Scientist: The target is a stress-response A/B barrel domain-containing protein from Piloderma croceum, possibly just one domain of it.

Target: MSQPVNHIVWFKYKDGVDEPTRQSIFDAFLKLKEACILKEAFEGLPVTNLPYIWDIRAGHQSSKEPIAADIDDVFIVIFPTEQHRDYYVQVDDAHANFVKEYMVGKVDALVADFENADAPPSQESRKCGG

Starting 91-residue minibinder: GKNYISEDILEALEQAIEELIEIVKEEDDPEAEKTIDYLKRLLRAVKAKDRKEIKKLLREIPKSVFVYIRDLRGDYPAAYDFYQLMLAILQ

Predicted complex (target, then binder):
Amino acid sequence: MSQPVNHIVWFKYKDGVDEPTRQSIFDAFLKLKEACILKEAFEGLPVTNLPYIWDIRAGHQSSKEPIAADIDDVFIVIFPTEQHRDYYVQVDDAHANFVKEYMVGKVDALVADFENADAPPSQESRKCGG
Amino acid sequence: GKNYISEDILEALEQAIEELIEIVKEEDDPEAEKTIDYLKRLLRAVKAKDRKEIKKLLREIPKSVFVYIRDLRGDYPAAYDFYQLMLAILQ
């Protein structure tokens, strides 16, 4: 089975974007957890018509450290597989609409994706490598 | 067919369902009861190795049951395993 993907998004709001607008963008991002569904065939993913985002964790930048990034909000979107992350980016119309309605002209974003770097279990418990 | 359910997948699915039932039965709400009823029905099909019934039940999982399992309190590996096995079977 494929590994989960952590999709991290950092938002810096453009000048002139007021607090009510920032809050509406934040809330709309969180709603993607339910709005993003598998409704198109894509790269071996079944058409379930169910939400596929495992979790969205989000918050406002609160680091006091001198090296804290100059960003306003952070979102961590957890996908079950890289195929789900690719579906989200390339196919999902709820996500595409969010970008168009809430991000264009309002937000500068940075993105990093990664799979957890965990040590494997002991050799006796692993299925690969024999 | 192309979505043949191997014996290893059946065993993993059985284990994930049994763990989920134990987790969910500690919850005292109507959604927990609905989720347990679904999981028990699926478990019977898995123990019977009824691959057709397993696929049918997974395709027909109620949205509320699916969301309940996804959102179980804490990081329960069984909930994640269940979803991954569902994908593998329905793929």

What is the site like?

Colleague: The binder's fourth and fifth helices cover the target's Pro46, Leu50, Pro51, Trp54 and Pro80, a largely nonpolar patch flanked by Lys33, Glu34 and His84. Every structure and binding effect here is computed, not measured.

Scientist: Each mutant builds on the reference, the best design so far. Rate glutamate in place of the binder's Asp8, with alanine in place of Asp75, for affinity. Neither aspartate steadily touches the target.

Colleague: Negative, by prediction, with no reliable pose. Lost contacts don't explain it.

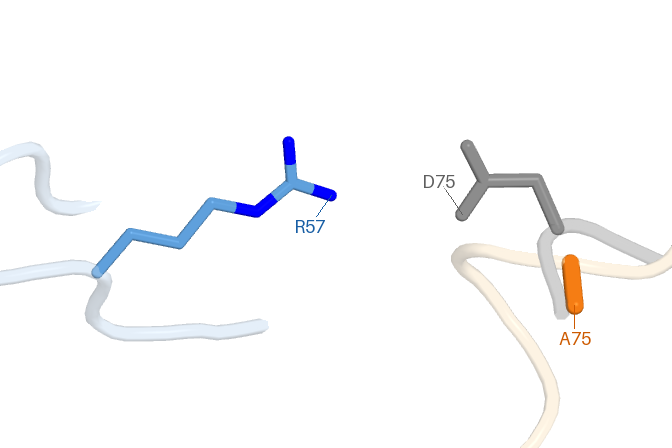
Alanine in place of Asp75 near the target's Arg57, overlaid on the reference pose, with old side chain gray, new orange and target blue. In every panel, a dashed line is a polar contact in that particular model; only those that persist from model to model count as bonds in the text.

Scientist: The binder's Phe66 rests on the target's Leu50 and Pro51. With tryptophan in its place, does the binder become less sticky?

Colleague: No, it is predicted to be much stickier, and becomes the reference. The pose shifts, and Trp66 meets the target's Leu50 and Trp54 while hydrogen-bonding to Pro51's backbone. The indole probably helps by offering a broader ring and an NH donor that phenylalanine lacks.

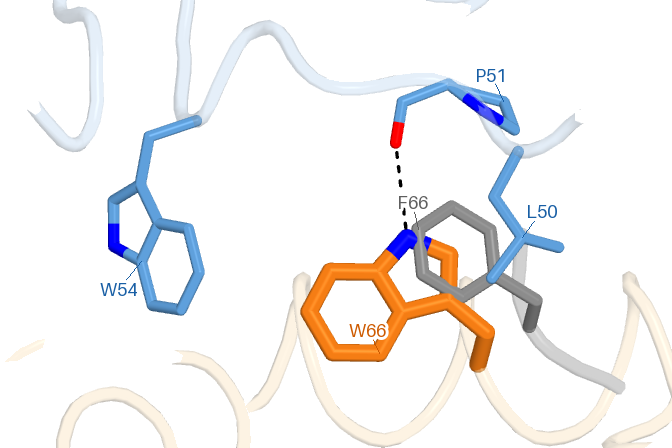
Tryptophan in place of Phe66, with the target's Leu50, Pro51 and Trp54.

Scientist: The binder's Arg70 salt-bridges the target's Glu34, lies against Lys33 and Trp54, and hydrogen-bonds to backbone. Its Tyr80 contacts the target's Pro4, Trp54 and Pro80, also with backbone hydrogen bonds. Can valine in place of Arg70, with tryptophan in place of Tyr80, out-bind the reference?

Colleague: No, it is predicted to fall far short, without a dependable pose. Losing arginine's charge or tyrosine's hydroxyl could be responsible.

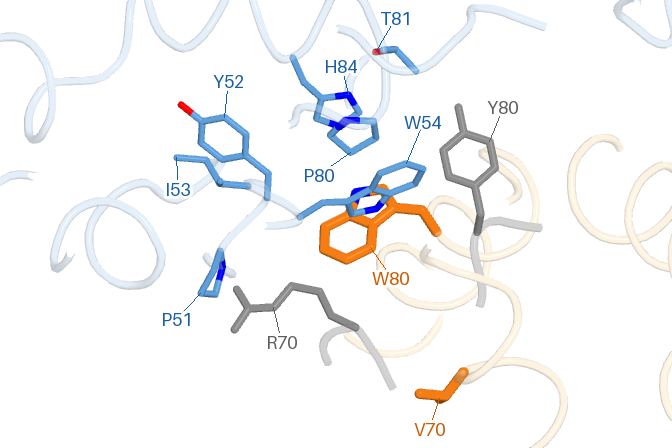
Tryptophan in place of Tyr80 and valine in place of Arg70, with the target's Ile53, Trp54 and Pro80.

Scientist: Rate leucine in place of the binder's Glu19, with tyrosine in place of Asp75. Neither original makes steady target contact.

Colleague: Strongly negative, as modelled. The replacements make none either, but the pose moves and the binder's Tyr83 stops packing against the target's His84. The cause is unclear.

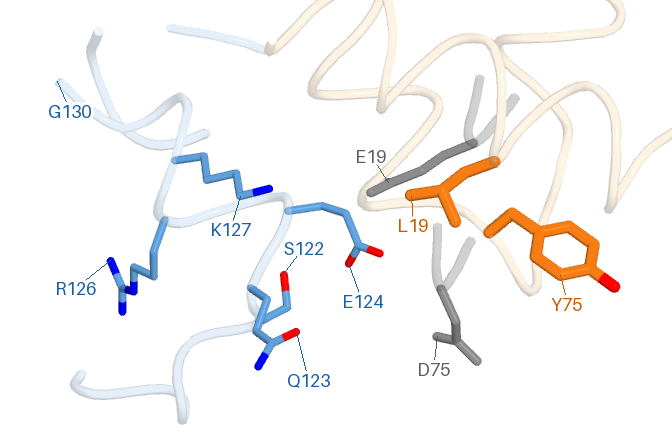
Tyrosine in place of Asp75 and leucine in place of Glu19, with the target's Glu124, Arg126 and Lys127.

Scientist: The binder's Val67 grazes the target's Glu34 and Pro51, while its Tyr83 contacts the target's Trp54 and Pro80 and hydrogen-bonds to His84. With threonine in place of Val67 and leucine in place of Tyr83, is it less sticky?

Colleague: Yes, less sticky in the prediction. Thr67 keeps those light contacts, but Leu83 only brushes the target's Trp54, and in the shifted pose the binder's Trp66 and Ala79 leave that ring. Tyrosine's reach and hydroxyl are plausibly missed.

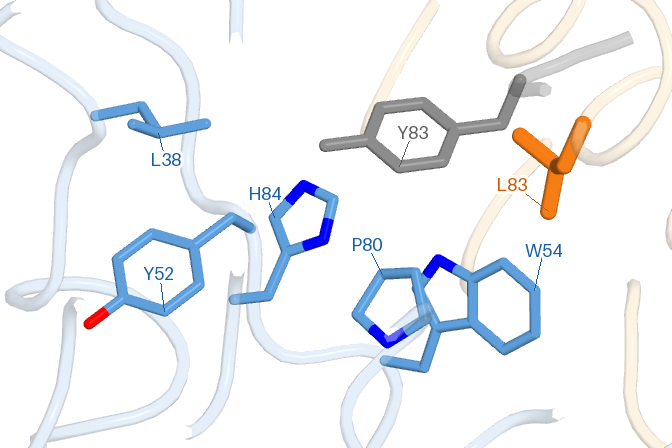
Leucine in place of Tyr83, with the target's Trp54, Pro80 and His84.

Scientist: The binder's Lys63 leans on the target's Pro51. Can threonine in its place out-bind the reference?

Colleague: No, the prediction is about a tie, so lysine stays. The pose shifts and Thr63 skims the target's Asn49, Leu50 and Pro51, suggesting lysine's charge is dispensable.

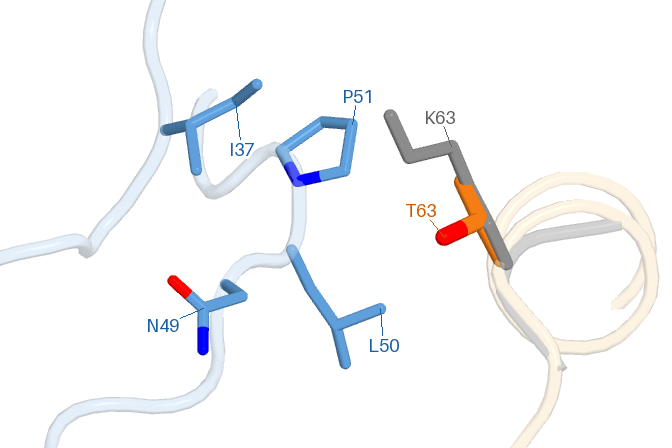
Threonine in place of Lys63, with the target's Asn49, Leu50 and Pro51.

Scientist: Rate valine in place of the binder's Ile5, which has no steady target contact, with leucine in place of Gln84, which touches the target's Met1.

Colleague: Positive, by prediction, and both carry forward. Val5 stays off the interface, while Leu84 meets the target's Ser2. A nonpolar side chain may suit that edge, though neither substitution is tested alone.

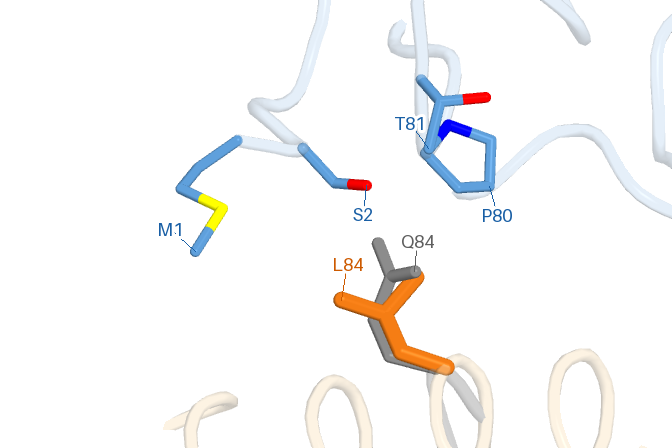
Leucine in place of Gln84, with the target's Met1, Ser2 and Thr81.

Scientist: The binder's Ala79 sits on the target's Trp54, and its Leu84 on the target's Ser2. With threonine in place of Ala79 and methionine in place of Leu84, is it less sticky?

Colleague: No, it is modelled as stickier and becomes the reference. Thr79 stays on the target's Trp54, and Met84 reaches the target's Thr81. Threonine's extra bulk or methionine's flexibility could improve the fit.

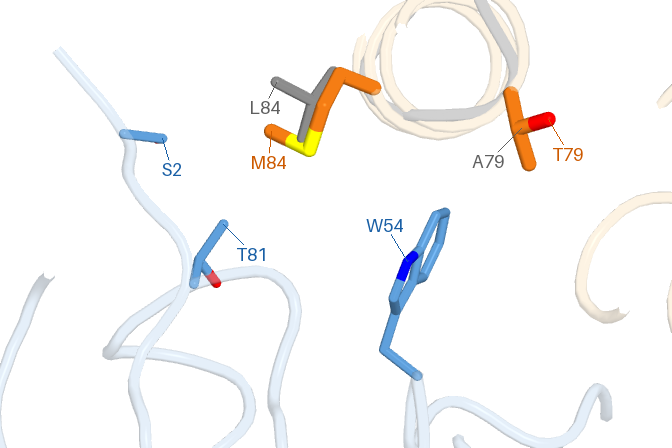
Methionine in place of Leu84 and threonine in place of Ala79, with the target's Ser2, Trp54 and Thr81.

Scientist: The binder's Arg70 pairs with the target's Glu34, and its Tyr83 with the target's His84. Can glutamine in place of Arg70, with tryptophan in place of Tyr83, out-bind the reference?

Colleague: No, it falls far short in the prediction, and its pose is uncertain. Glutamine cannot form a salt bridge and tryptophan lacks the hydroxyl, so either may matter.

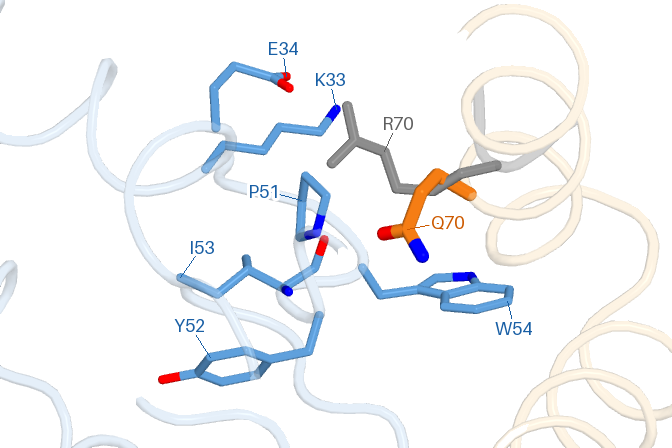
Glutamine in place of Arg70, overlaid on the reference pose, with the target's Lys33, Glu34 and Trp54.

Scientist: Rate glycine in place of the binder's Lys63, which touches the target's Pro51, with arginine in place of Thr79, which touches the target's Trp54.

Colleague: Strongly negative, as computed, with no trustworthy pose. Glycine may loosen the helix, or arginine may crowd the target's Trp54.

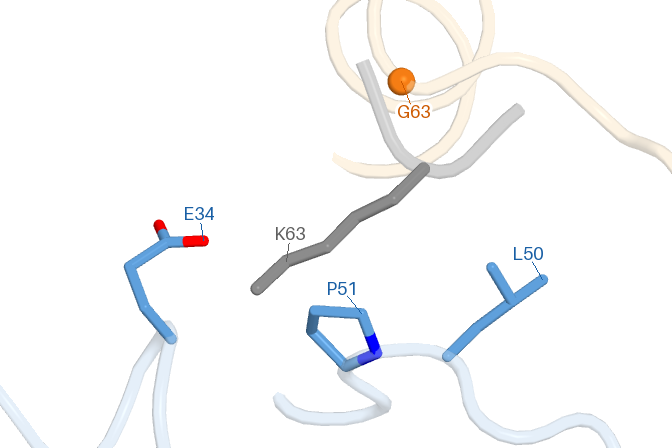
Glycine in place of Lys63, overlaid on the reference pose, with the target's Glu34, Leu50 and Pro51.

Scientist: The binder's Gln91 hydrogen-bonds to the backbone of the target's Gly44. With asparagine in its place, is it less sticky?

Colleague: No, about equally sticky by prediction, so glutamine stays. The shorter Asn91 just grazes the target's Gly44 and Pro46, suggesting this terminal hydrogen bond adds little.

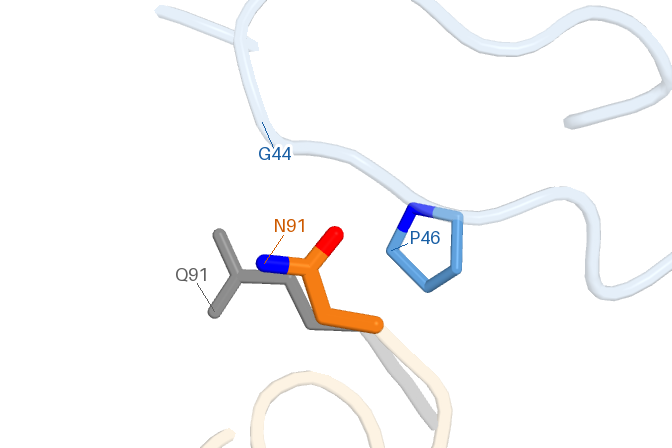
Asparagine in place of Gln91, with the target's Gly44 and Pro46.

Scientist: The binder's Glu22 has no steady target contact. Can lysine in its place out-bind the reference?

Colleague: No, they roughly tie in the model, and glutamate stays. Lys22 also sits off the interface, probably why the charge reversal matters little.

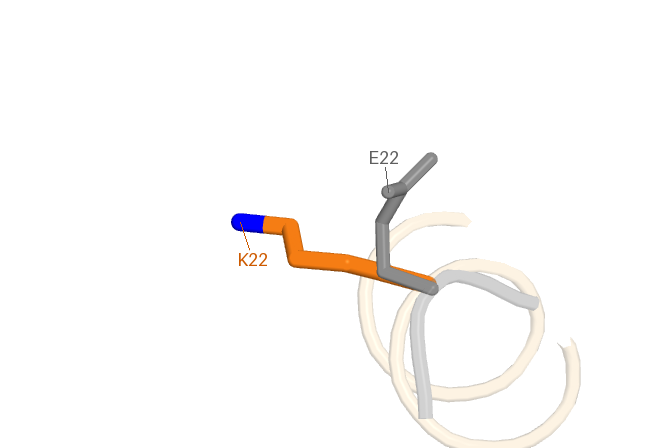
Lysine in place of Glu22, with no target residue near enough to draw.

Scientist: Rate isoleucine in place of the binder's Lys63, which rests on the target's Pro51, with threonine in place of Leu87, which rests on the target's Pro46.

Colleague: Strongly negative, by prediction. Ile63 only brushes the target's Leu50, Thr87 still meets Pro46, and the binder's Arg70 loses a backbone hydrogen bond. Since position 63 tolerates threonine, I suspect the smaller, more polar residue at 87, but that isn't isolated.

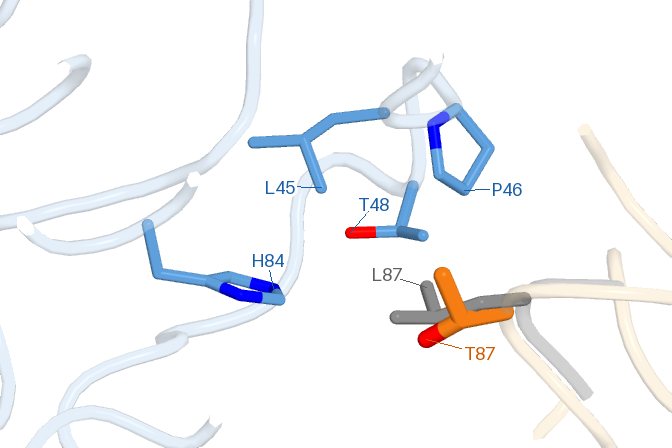
Threonine in place of Leu87, with the target's Leu45, Pro46 and His84.

Scientist: The binder's Val67 skims the target's Glu34 and Pro51, and its Leu90 lies on the target's Pro46. With tyrosine in place of Val67 and aspartate in place of Leu90, is it less sticky?

Colleague: Yes, it is expected to be much less sticky, with no reliable pose. Tyrosine may not fit, and a charge against proline's nonpolar ring is probably costly.

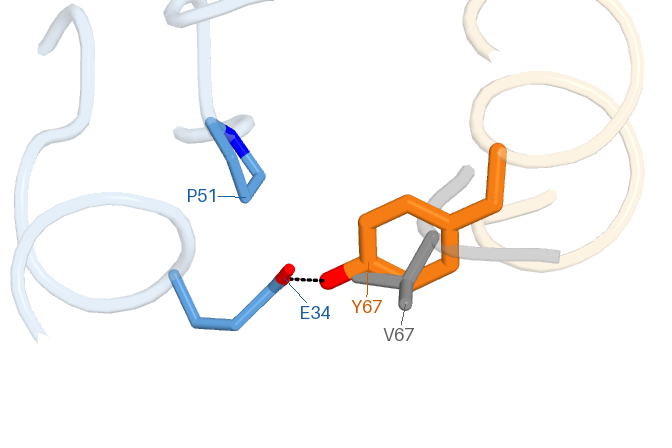
Tyrosine in place of Val67, with the target's Glu34 and Pro51.

Scientist: The binder's Ile61 touches the target's Leu50, and its Leu90 the target's Pro46. Can leucine in place of Ile61, with tryptophan in place of Leu90, out-bind the reference?

Colleague: No, it is predicted to fall far short and has no settled pose. Tryptophan may be too bulky there, though the altered branching at 61 could contribute.

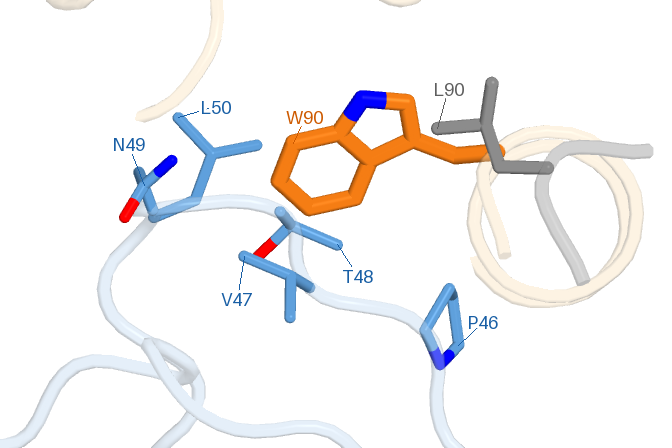
Tryptophan in place of Leu90, overlaid on the reference pose, with the target's Pro46, Thr48 and Leu50.

Scientist: Rate alanine in place of the binder's Val67, which grazes the target's Glu34 and Pro51, with lysine in place of Arg70, which engages the target's Lys33, Glu34 and Trp54.

Colleague: Strongly negative, as modelled. Ala67 makes no steady contact, Lys70 keeps only the target's Trp54, and the binder's Lys63 leaves the target's Pro51. Positive charge alone apparently cannot replace arginine's reach and hydrogen bonding, though alanine may share the blame.

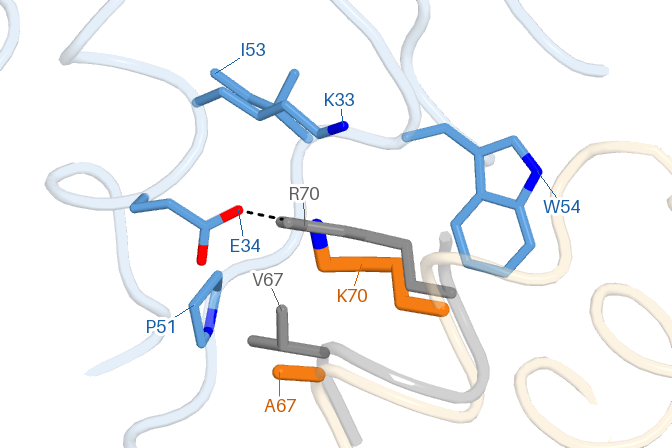
Lysine in place of Arg70 and alanine in place of Val67, with the target's Lys33, Glu34 and Trp54.

Scientist: The binder's Tyr76 sits in a loop without steady target contact. With proline in its place, is it less sticky?

Colleague: No, it is predicted to be stickier and becomes the reference. Pro76 makes no steady contact either, but neighboring Asp75 gains a hydrogen bond to the target's Trp54. Proline may restrain the loop in a shape that presents the aspartate.

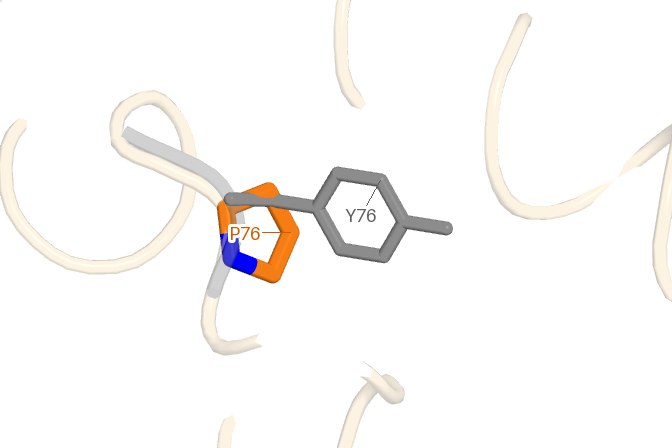
Proline in place of Tyr76, with no target residue near enough to draw.

Scientist: The binder's Asp71 salt-bridges the target's Lys33, close to Glu34, and its Leu87 contacts the target's Pro46. Can threonine in place of Asp71, with phenylalanine in place of Leu87, out-bind the reference?

Colleague: No, it falls far short by prediction, with no dependable pose. The missing charge or an oversized ring could explain it.

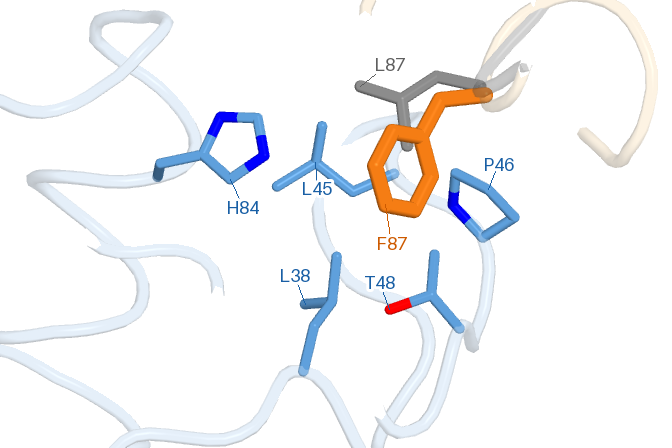
Phenylalanine in place of Leu87, overlaid on the reference pose, with the target's Leu38, Pro46 and His84.

Scientist: Which design is best overall?

Colleague: The one carrying Val5, Trp66, Pro76, Thr79 and Met84. It has a confidently modelled interface and is predicted to bind far better than the start.

Its sequence: GKNYVSEDILEALEQAIEELIEIVKEEDDPEAEKTIDYLKRLLRAVKAKDRKEIKKLLREIPKSVWVYIRDLRGDPPATYDFYMLMLAILQ

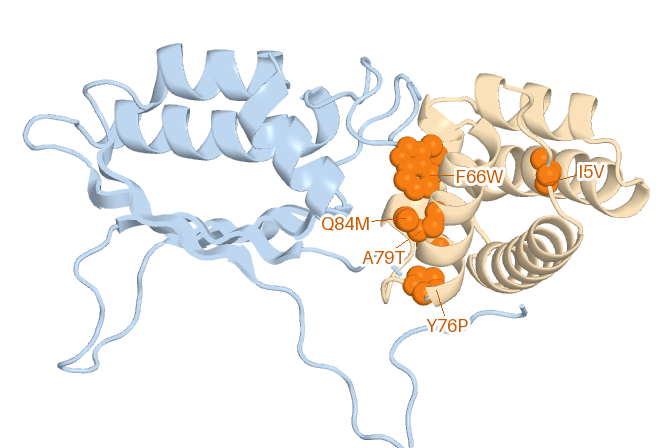
The whole final complex, target pale blue and binder pale orange, with side chains that differ from the start as orange spheres.

Scientist: So what does this target want?

Colleague: The predictions favor aromatic rings that also hydrogen-bond around the target's Trp54: the binder's Trp66 to the target's Pro51 backbone, Tyr80 to the Pro80 backbone, and Tyr83 to His84. They favor the binder's Arg70 and Asp71 opposite the target's Glu34 and Lys33, and medium-sized nonpolar side chains, leucines at 87 and 90, on the target's Pro46. The binder's Pro76 appears to position Asp75, while compact Thr79 and flexible Met84 help as a pair.

The predictions discourage replacing those salt-bridging residues, Tyr80, Tyr83 or Asp75, and putting bulky rings or polar groups at binder positions 87 and 90. Those warnings come from paired substitutions, so blame for any one position remains an inference.